An arginine stands at the end of a largely acidic stretch of helix in our target, a P27 family phage terminase small subunit. That stretch, together with a short segment near the N-terminus, forms the site for our binder, a nanobody.

Target sequence: MTESTNPKPPAGLSKRAQALWSATVSTVSLAAAELELLRHACVALDRCDEAAEVLARDGVVVTDRYGSPKQHPAADVEARNKALFARLVAQLGIEAPSSPKRVRRPASGPLAVDVPPRPAGVTAEPRERIRLA

Starting nanobody: QVQLQESGGGLVQPGGSLRLSCSASGSTVSDLGMGWYRQALGKQRELVANIFRTGRTLYIDSVKGRFTISRDNAKNMVYLQMNSLKPEDTAVYFCNAREFPITGFGPTGDYWGQGTQVTVSS

Backbone model:
């Protein structure tokens, strides 16, 4: 199905998230509530990617104020948004943009998500906190 | 291959301002995670500011409110506006670009400029 009036992607999405939006709305007709779920999925994808970028830079383990190792806060952001993304995609019955067109499935088939590898470097001493905007 | 070149460093008095520029070639800056890092003498390189592919920004606490990262997609440039400079901001500043695939997850490339010296002296 091709529509010149397909809903436009929300502002503030990455090119990757815009591609997911556009592919979905061009192949599946979504009600308003479903468009809101798609918006949240696109945002979750971007938050996951942003968290992955932070983790690639900093590593998944940092040192707390007492010198003890702890999980980087961005790891929780990534995990929650991967889970949210998978749940929303399942609720919408869609897959990643490379999936077959016009497939609406009952809550199943979650999207596979990889954690990016940490670049060379180790969790050293904490310096300043990094806040995700 | 993405290539980065910094400019705009120099000597400035405390309280002064500088604007660092990073030109990119080989890719569009809006497709990259772009950031500024700094390395003071005898210290490890540290993140200063990042601008995500979404346009959202991130700063370390010591520069928040004084530094602003931005990008100009038409010129394929990323900037770091540094205001209210302090002697502790003295460092070599590096531009960084992190490449990501259109589909899939995880970075596929990591590129660095040569660095530009910023010296804040009374």
């Amino acid at each position: 199905m091709t529509e010149s009036t397909n809903p436009k992607p929300p502002a503030g999405l990455s090119k990757r998230a815009q591609a997911l939006w556009s592919a979905t709305v061009s192949t599946v007709s979504l009600a308003a509530a479903e468009l809101e779920l798609l918006r949240h999925a696109c945002v979750a994808l971007d938050r996951c990617d942003e968290a992955a970028e932070v983790l690639a830079r900093d590593g998944v383990v940092v040192t707390d104020r007492y010198g003890s190792p702890k999980q980087h806060p961005a790891a929780d952001v990534e995990a929650r948004n991967k889970a949210l993304f998978a749940r929303l995609v399942a609720q919408l019955g869609i897959e990643a943009p490379s999936s077959p067109k016009r497939v609406r499935r009952p809550a199943s088939g979650p999207l596979a998500v990889d954690v990016p590898p940490r670049p060379a470097g180790v969790t050293a001493e904490p310096r300043e906190r990094i806040r995700l905007a | 291959q993405v290539q980065l070149q910094e400019s705009g460093g120099g000597l400035v008095q405390p309280g002064g301002s500088l604007r660092l520029s990073c030109s990119a070639s080989g890719s569009t800056v809006s497709d990259l995670g772009m950031g500024w890092y700094r390395q003071a003498l005898g210290k490890q390189r540290e993140l200063v500011a990042n601008i995500f592919r979404t346009g959202r920004t991130l700063y370390i606490d010591s520069v928040k409110g004084r530094f602003t990262i931005s990008r100009d997609n038409a010129k394929n440039m990323v900037y770091l506006q540094m205001n209210s400079l302090k002697p502790e901001d003295t460092a070599v500043y590096f531009c960084n670009a992190r490449e990501f695939p259109i589909t899939g997850f995880g970075p596929t490339g990591d590129y660095w400029g040569q660095g530009t010296q910023v010296t804040v002296s009374s």

Every structure and binding outcome here is computed rather than measured. Numbering runs sequentially along each chain, without an antibody scheme. Substitutions are always made in the binder, on the best design so far, called the incumbent.

At the start, the binder's CDR2 faces target Asp46 to Val54, CDR1 reaches target Lys15, CDR3 touches target Arg16, Leu45, Glu53 and Ala56, and the framework rests against target Arg57.

Design 1. Assuming the binder acquires Phe52Ile, the complex is predicted to be far less stable. The CDR2 phenylalanine lies across target Glu50, Glu53 and Val54, whereas the variant finds no reliable placement. A smaller, branched side chain probably cannot cover the same surface.

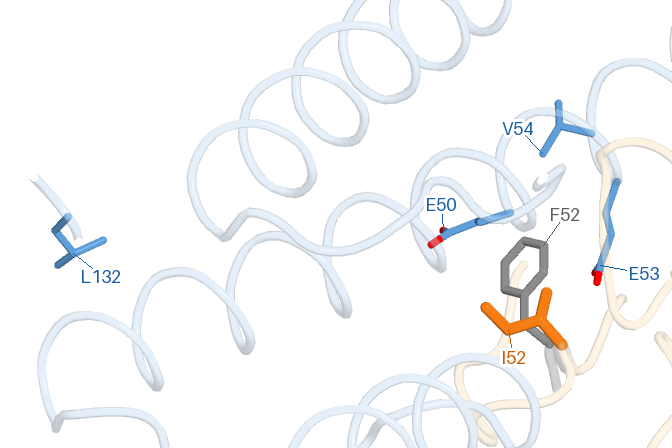
Phe52Ile, with the old side chain gray, the new one orange, and target Glu50, Glu53 and Val54 blue. Dashes in these pictures mark polar contacts in a single prediction; only those that persist from model to model count as bonds in the text.

Design 2. For binding to the target, Arg56Asp + Arg98Pro + Thr103Gly is predicted to be severely detrimental. Beforehand, CDR2's Arg56 pairs with target Glu50, while in CDR3, Arg98 contacts target Ala56 and Thr103 grazes target Arg16. Afterwards, no convincing complex emerges. Charge reversal and proline's backbone constraint are both suspects, but their effects cannot be separated.

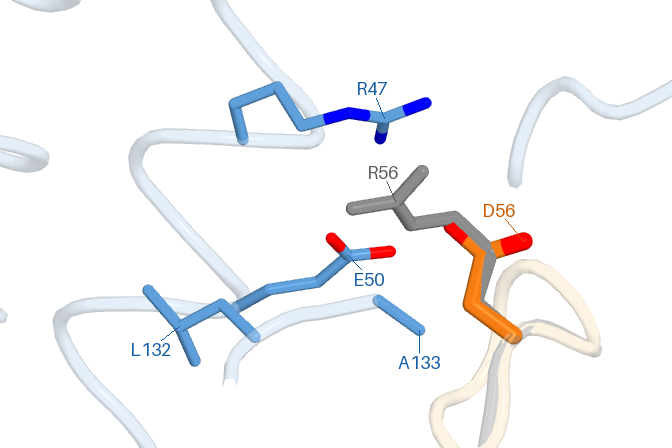
Arg56Asp, overlaid on the earlier pose, with target Arg47 and Glu50.

Design 3. Should Thr28Asp + Thr54Ser + Arg98Leu be made, recognition of the target is expected to improve. CDR1 position 28, previously without a steady partner, gains a salt bridge to target Lys15. In CDR2, Ser54 keeps threonine's contact with target Asp46 and hydrogen bond to target Glu50, but gives up packing against target Ser14. Binder position 98 moves from target Ala56 to Arg57. Elsewhere, binder Tyr37 trades packing for a hydrogen bond with target Arg57, and binder Arg53 switches its salt bridge from target Asp49 to Glu53. No single substitution can take the credit, and all three carry forward.

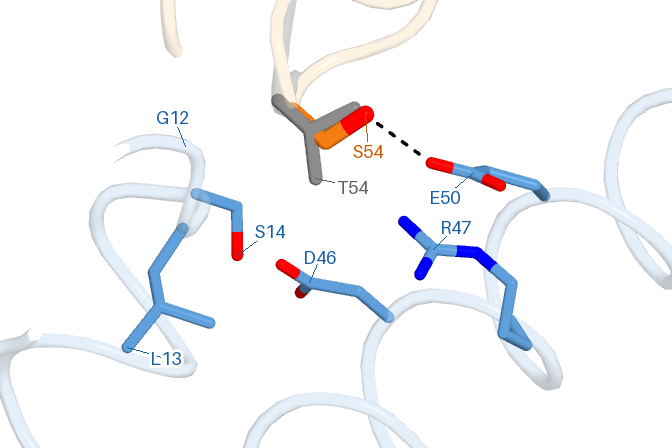
Thr54Ser with target Ser14, Asp46 and Glu50.

Design 4. Gly104Tyr is flagged for a predicted loss of affinity. This CDR3 glycine only brushes target Arg16 in the incumbent. Tyrosine finds no lasting partner, and the binder shifts. The loop may need glycine's flexibility.

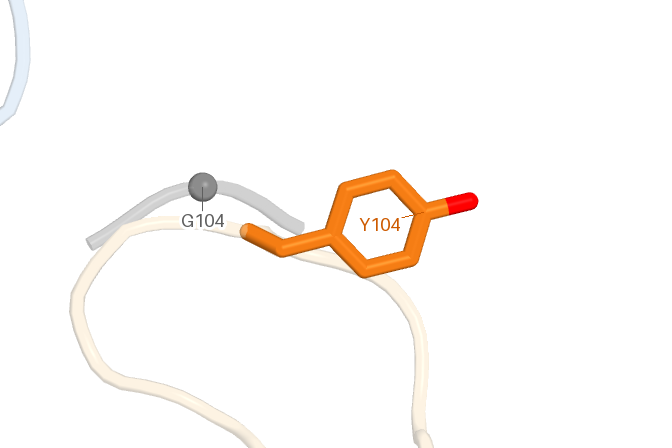
Gly104Tyr, with no target residue near enough to draw.

Design 5. When Gly33Leu is introduced into the incumbent, modelled binding is greatly weakened. The backbone of this CDR1 glycine hydrogen-bonds to target Arg57, and with leucine the binder has no dependable position. So close an approach probably leaves little room for a side chain.

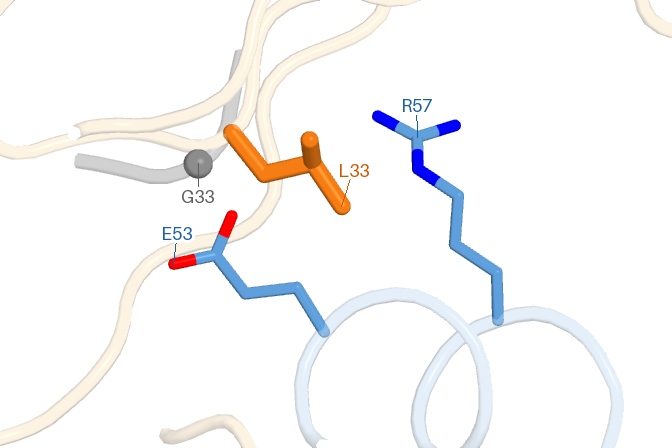
Gly33Leu with target Glu53 and Arg57.

Design 6. Seemingly, the Arg53Asn variant's computed affinity is far lower than the incumbent's. The CDR2 arginine forms a salt bridge with target Glu53, while the variant cannot be placed with confidence. Short, neutral asparagine presumably lacks the reach and charge that suit this acidic surface.

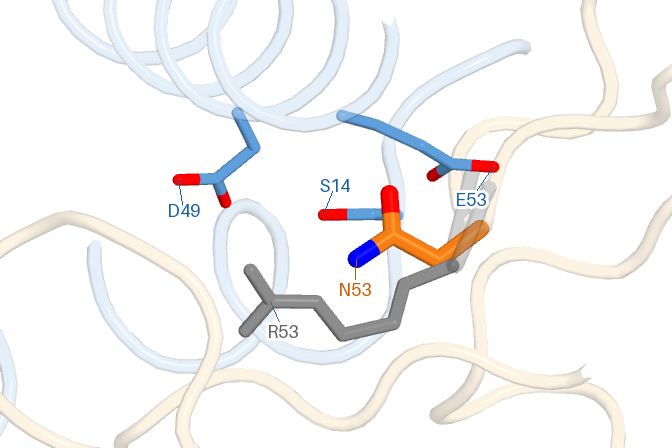
Arg53Asn with target Ser14, Asp49 and Glu53.

Design 7. Assuming the binder acquires Ser54Arg, the modelled complex is less stable. Where serine hydrogen-bonds to target Glu50, arginine makes salt bridges to target Asp46 and Glu50, touches target Ser14 and hydrogen-bonds to the backbone of target Gly12. However, the binder moves, and despite further gains elsewhere, its Arg56 stops packing against target Arg47 and Glu50. The long side chain may win its contacts at its neighbor's expense.

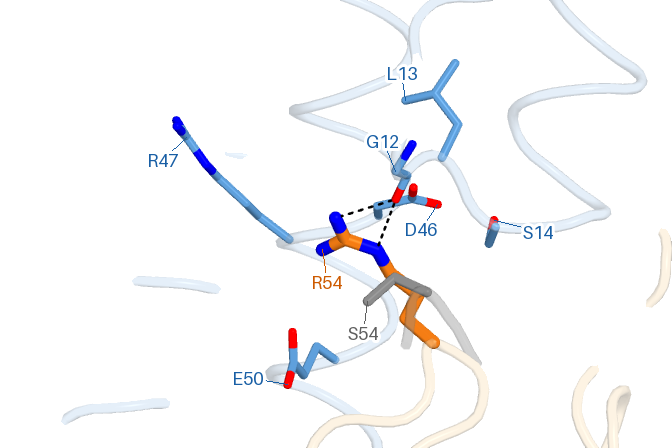
Ser54Arg with target Gly12, Ser14, Asp46 and Glu50.

Design 8. For predicted binding, Arg56Lys is strongly detrimental. Binder Arg56 lies against target Arg47, despite their like charges, and both packs and pairs with target Glu50. Lysine keeps the charge yet gives no trustworthy pose, suggesting that arginine's flat guanidinium group matters.

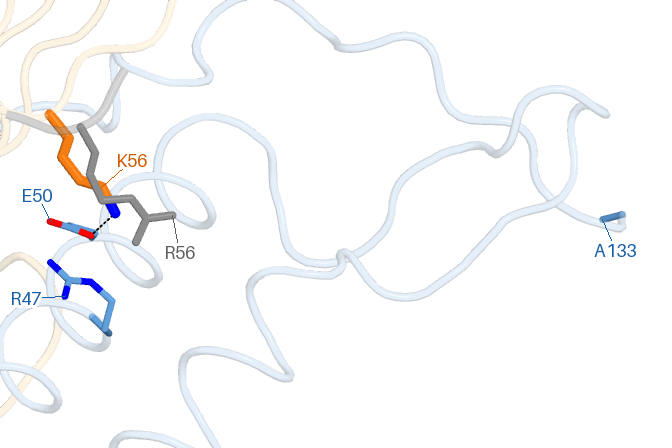
Arg56Lys with target Arg47 and Glu50.

Design 9. Should Leu98Gly be made, recognition is expected to deteriorate sharply. Leucine rests against target Arg57, and without it the docking becomes uncertain. Glycine likely removes a nonpolar support for that long side chain and may also loosen CDR3.

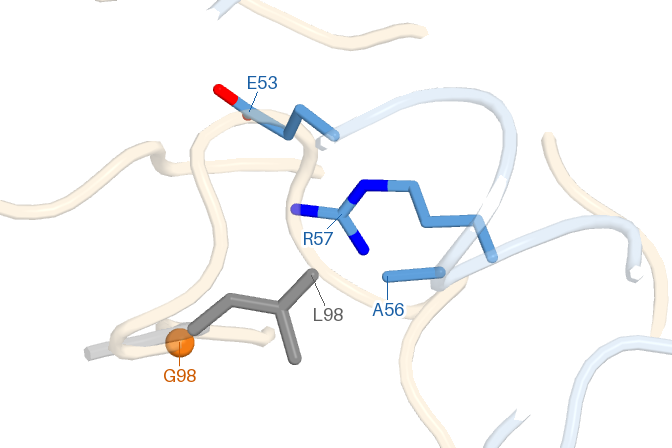
Leu98Gly, overlaid on the earlier pose, with target Glu53, Ala56 and Arg57.

Design 10. Gly33Arg is flagged for a large predicted loss of affinity. Glycine's backbone hydrogen bond to target Arg57 again gives way to an ill-defined complex. Since leucine and arginine fare alike, bulk or lost backbone freedom is a likelier cause than charge.

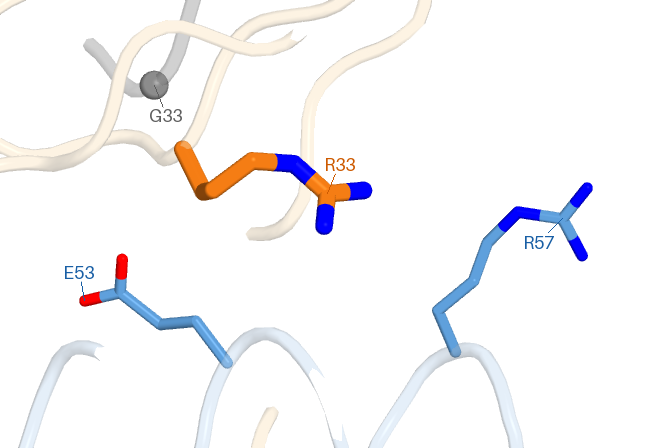
Gly33Arg with target Glu53 and Arg57.

Design 11. When Met34Val is introduced into the incumbent, predicted binding improves. Both residues at this CDR1 position merely skim target Glu53 and Arg57, so the contacts do not explain the gain. Val34 carries forward.

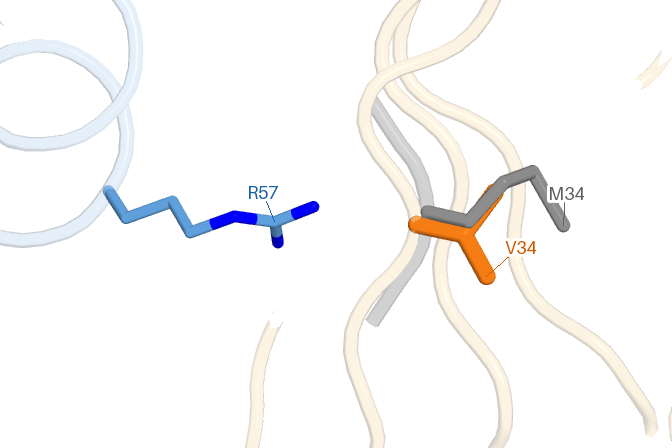
Met34Val with target Arg57.

Design 12. Seemingly, the Phe52Lys variant's modelled affinity is much lower than the incumbent's. The ring covers target Glu50, Glu53 and Val54, and lysine yields no credible arrangement despite the two acids nearby. As with isoleucine, the missing ingredient is probably a broad, flat surface.

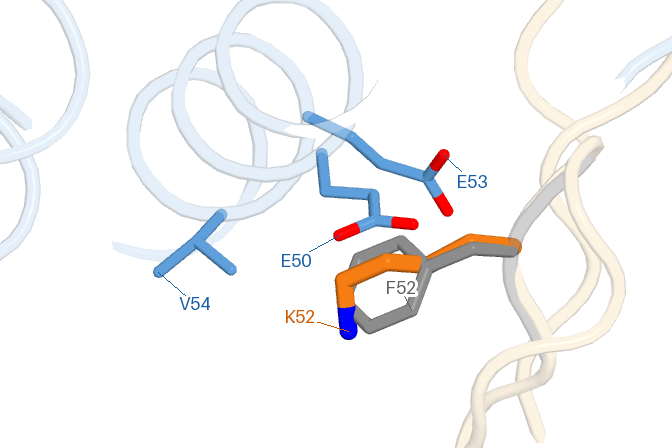
Phe52Lys, overlaid on the earlier pose, with target Glu50, Glu53 and Val54.

Design 13. Assuming the binder, now carrying Val34, acquires Ser54Arg, the complex is predicted to be far less stable. Arginine again reaches target Gly12, Ser14 and Asp46, but this time no salt bridge replaces serine's hydrogen bond to target Glu50. The binder shifts and its Arg56 again loses its packing, which supports the idea of crowding.

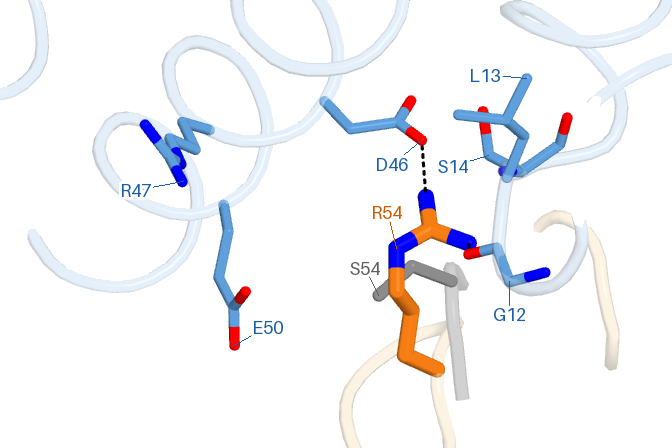
Ser54Arg with target Gly12, Ser14, Asp46, Arg47 and Glu50.

Design 14. For binding to the target, Ser30Asp is computed to be beneficial. The CDR1 serine scarcely reaches target Lys15, whereas aspartate lies against it and forms a salt bridge. The pose adjusts and binder Asn50 stops packing against target Arg57, but the added charge pairing appears to outweigh that. Asp30 joins the incumbent.

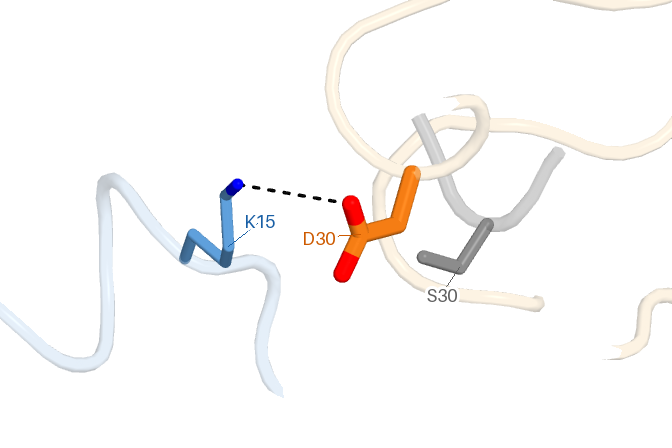
Ser30Asp with target Lys15.

Design 15. Should Asp31Glu + Phe52Val + Leu98Phe be made, predicted recognition deteriorates greatly. In the incumbent, Asp31 pairs with target Lys15, Phe52 covers the acidic helix and Leu98 supports target Arg57. The variant has no clear binding mode. Losing the ring fits the earlier results at position 52, though either other substitution could contribute.

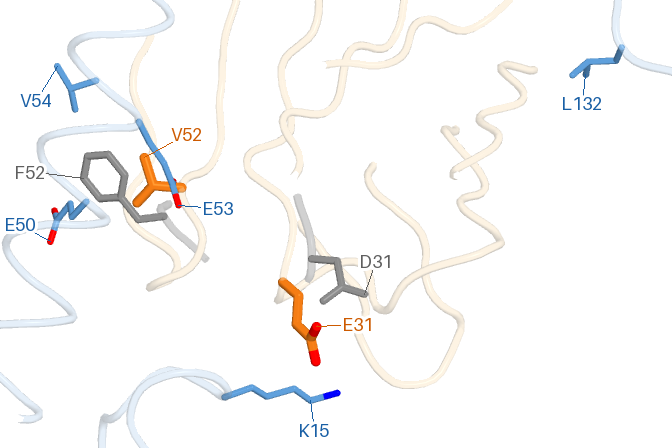
Phe52Val and Asp31Glu with target Lys15, Glu50, Glu53 and Val54.

Design 16. Asn50Ile is flagged for a predicted gain in affinity. The CDR2 asparagine hydrogen-bonds to target Glu53 and Arg57. Isoleucine instead packs against that arginine, and the binder repositions. Interface hydrogen bonds must repay the cost of shedding water, so nonpolar contact may be the better bargain here. Ile50 is kept.

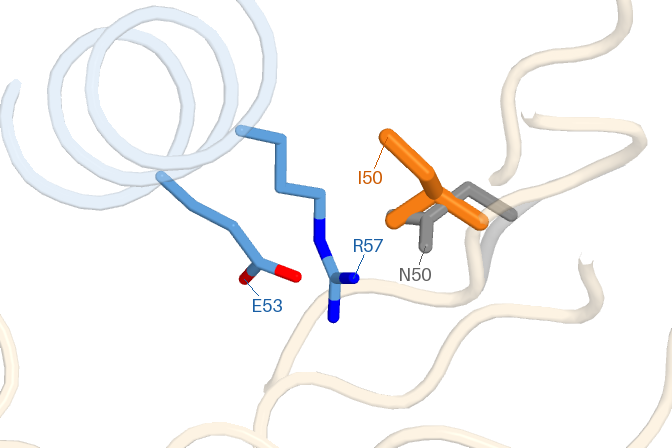
Asn50Ile with target Glu53 and Arg57.

The best design overall carries Thr28Asp + Ser30Asp + Met34Val + Asn50Ile + Thr54Ser + Arg98Leu. Its interface is confidently modelled, and its predicted binding is far better than the starting nanobody's.

Final nanobody: QVQLQESGGGLVQPGGSLRLSCSASGSDVDDLGVGWYRQALGKQRELVAIIFRSGRTLYIDSVKGRFTISRDNAKNMVYLQMNSLKPEDTAVYFCNALEFPITGFGPTGDYWGQGTQVTVSS

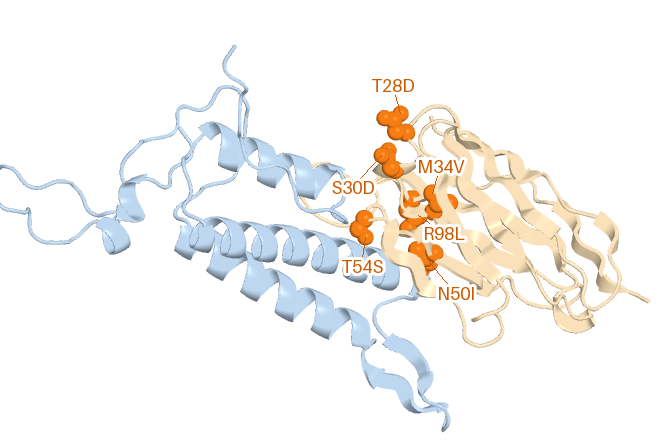
The final complex, with the target pale blue, the binder pale orange and the substituted side chains as orange spheres.

What does this target want? Around target Lys15, the predictions favor acidic side chains, here aspartates at binder positions 28, 30 and 31. Around target Arg57, they favor aliphatic packing from binder Ile50 and Leu98, accompanied by hydrogen bonds from binder Tyr37, Asn96 and the Gly33 backbone. They also prefer binder Val34 to methionine, for no evident reason.

Along the acidic helix, the favored binder has an aromatic ring at 52, a small hydroxyl side chain at 54, and arginines at 53 and 56. In the final model, the first arginine rests against target Asp49 and the second pairs with target Glu50.

The predictions disfavor bulky replacements for binder Gly33 and Gly104, arginine at 54, glycine at 98, and giving up Phe52 or either of those arginines. At position 56, even a lysine of the same charge falls short.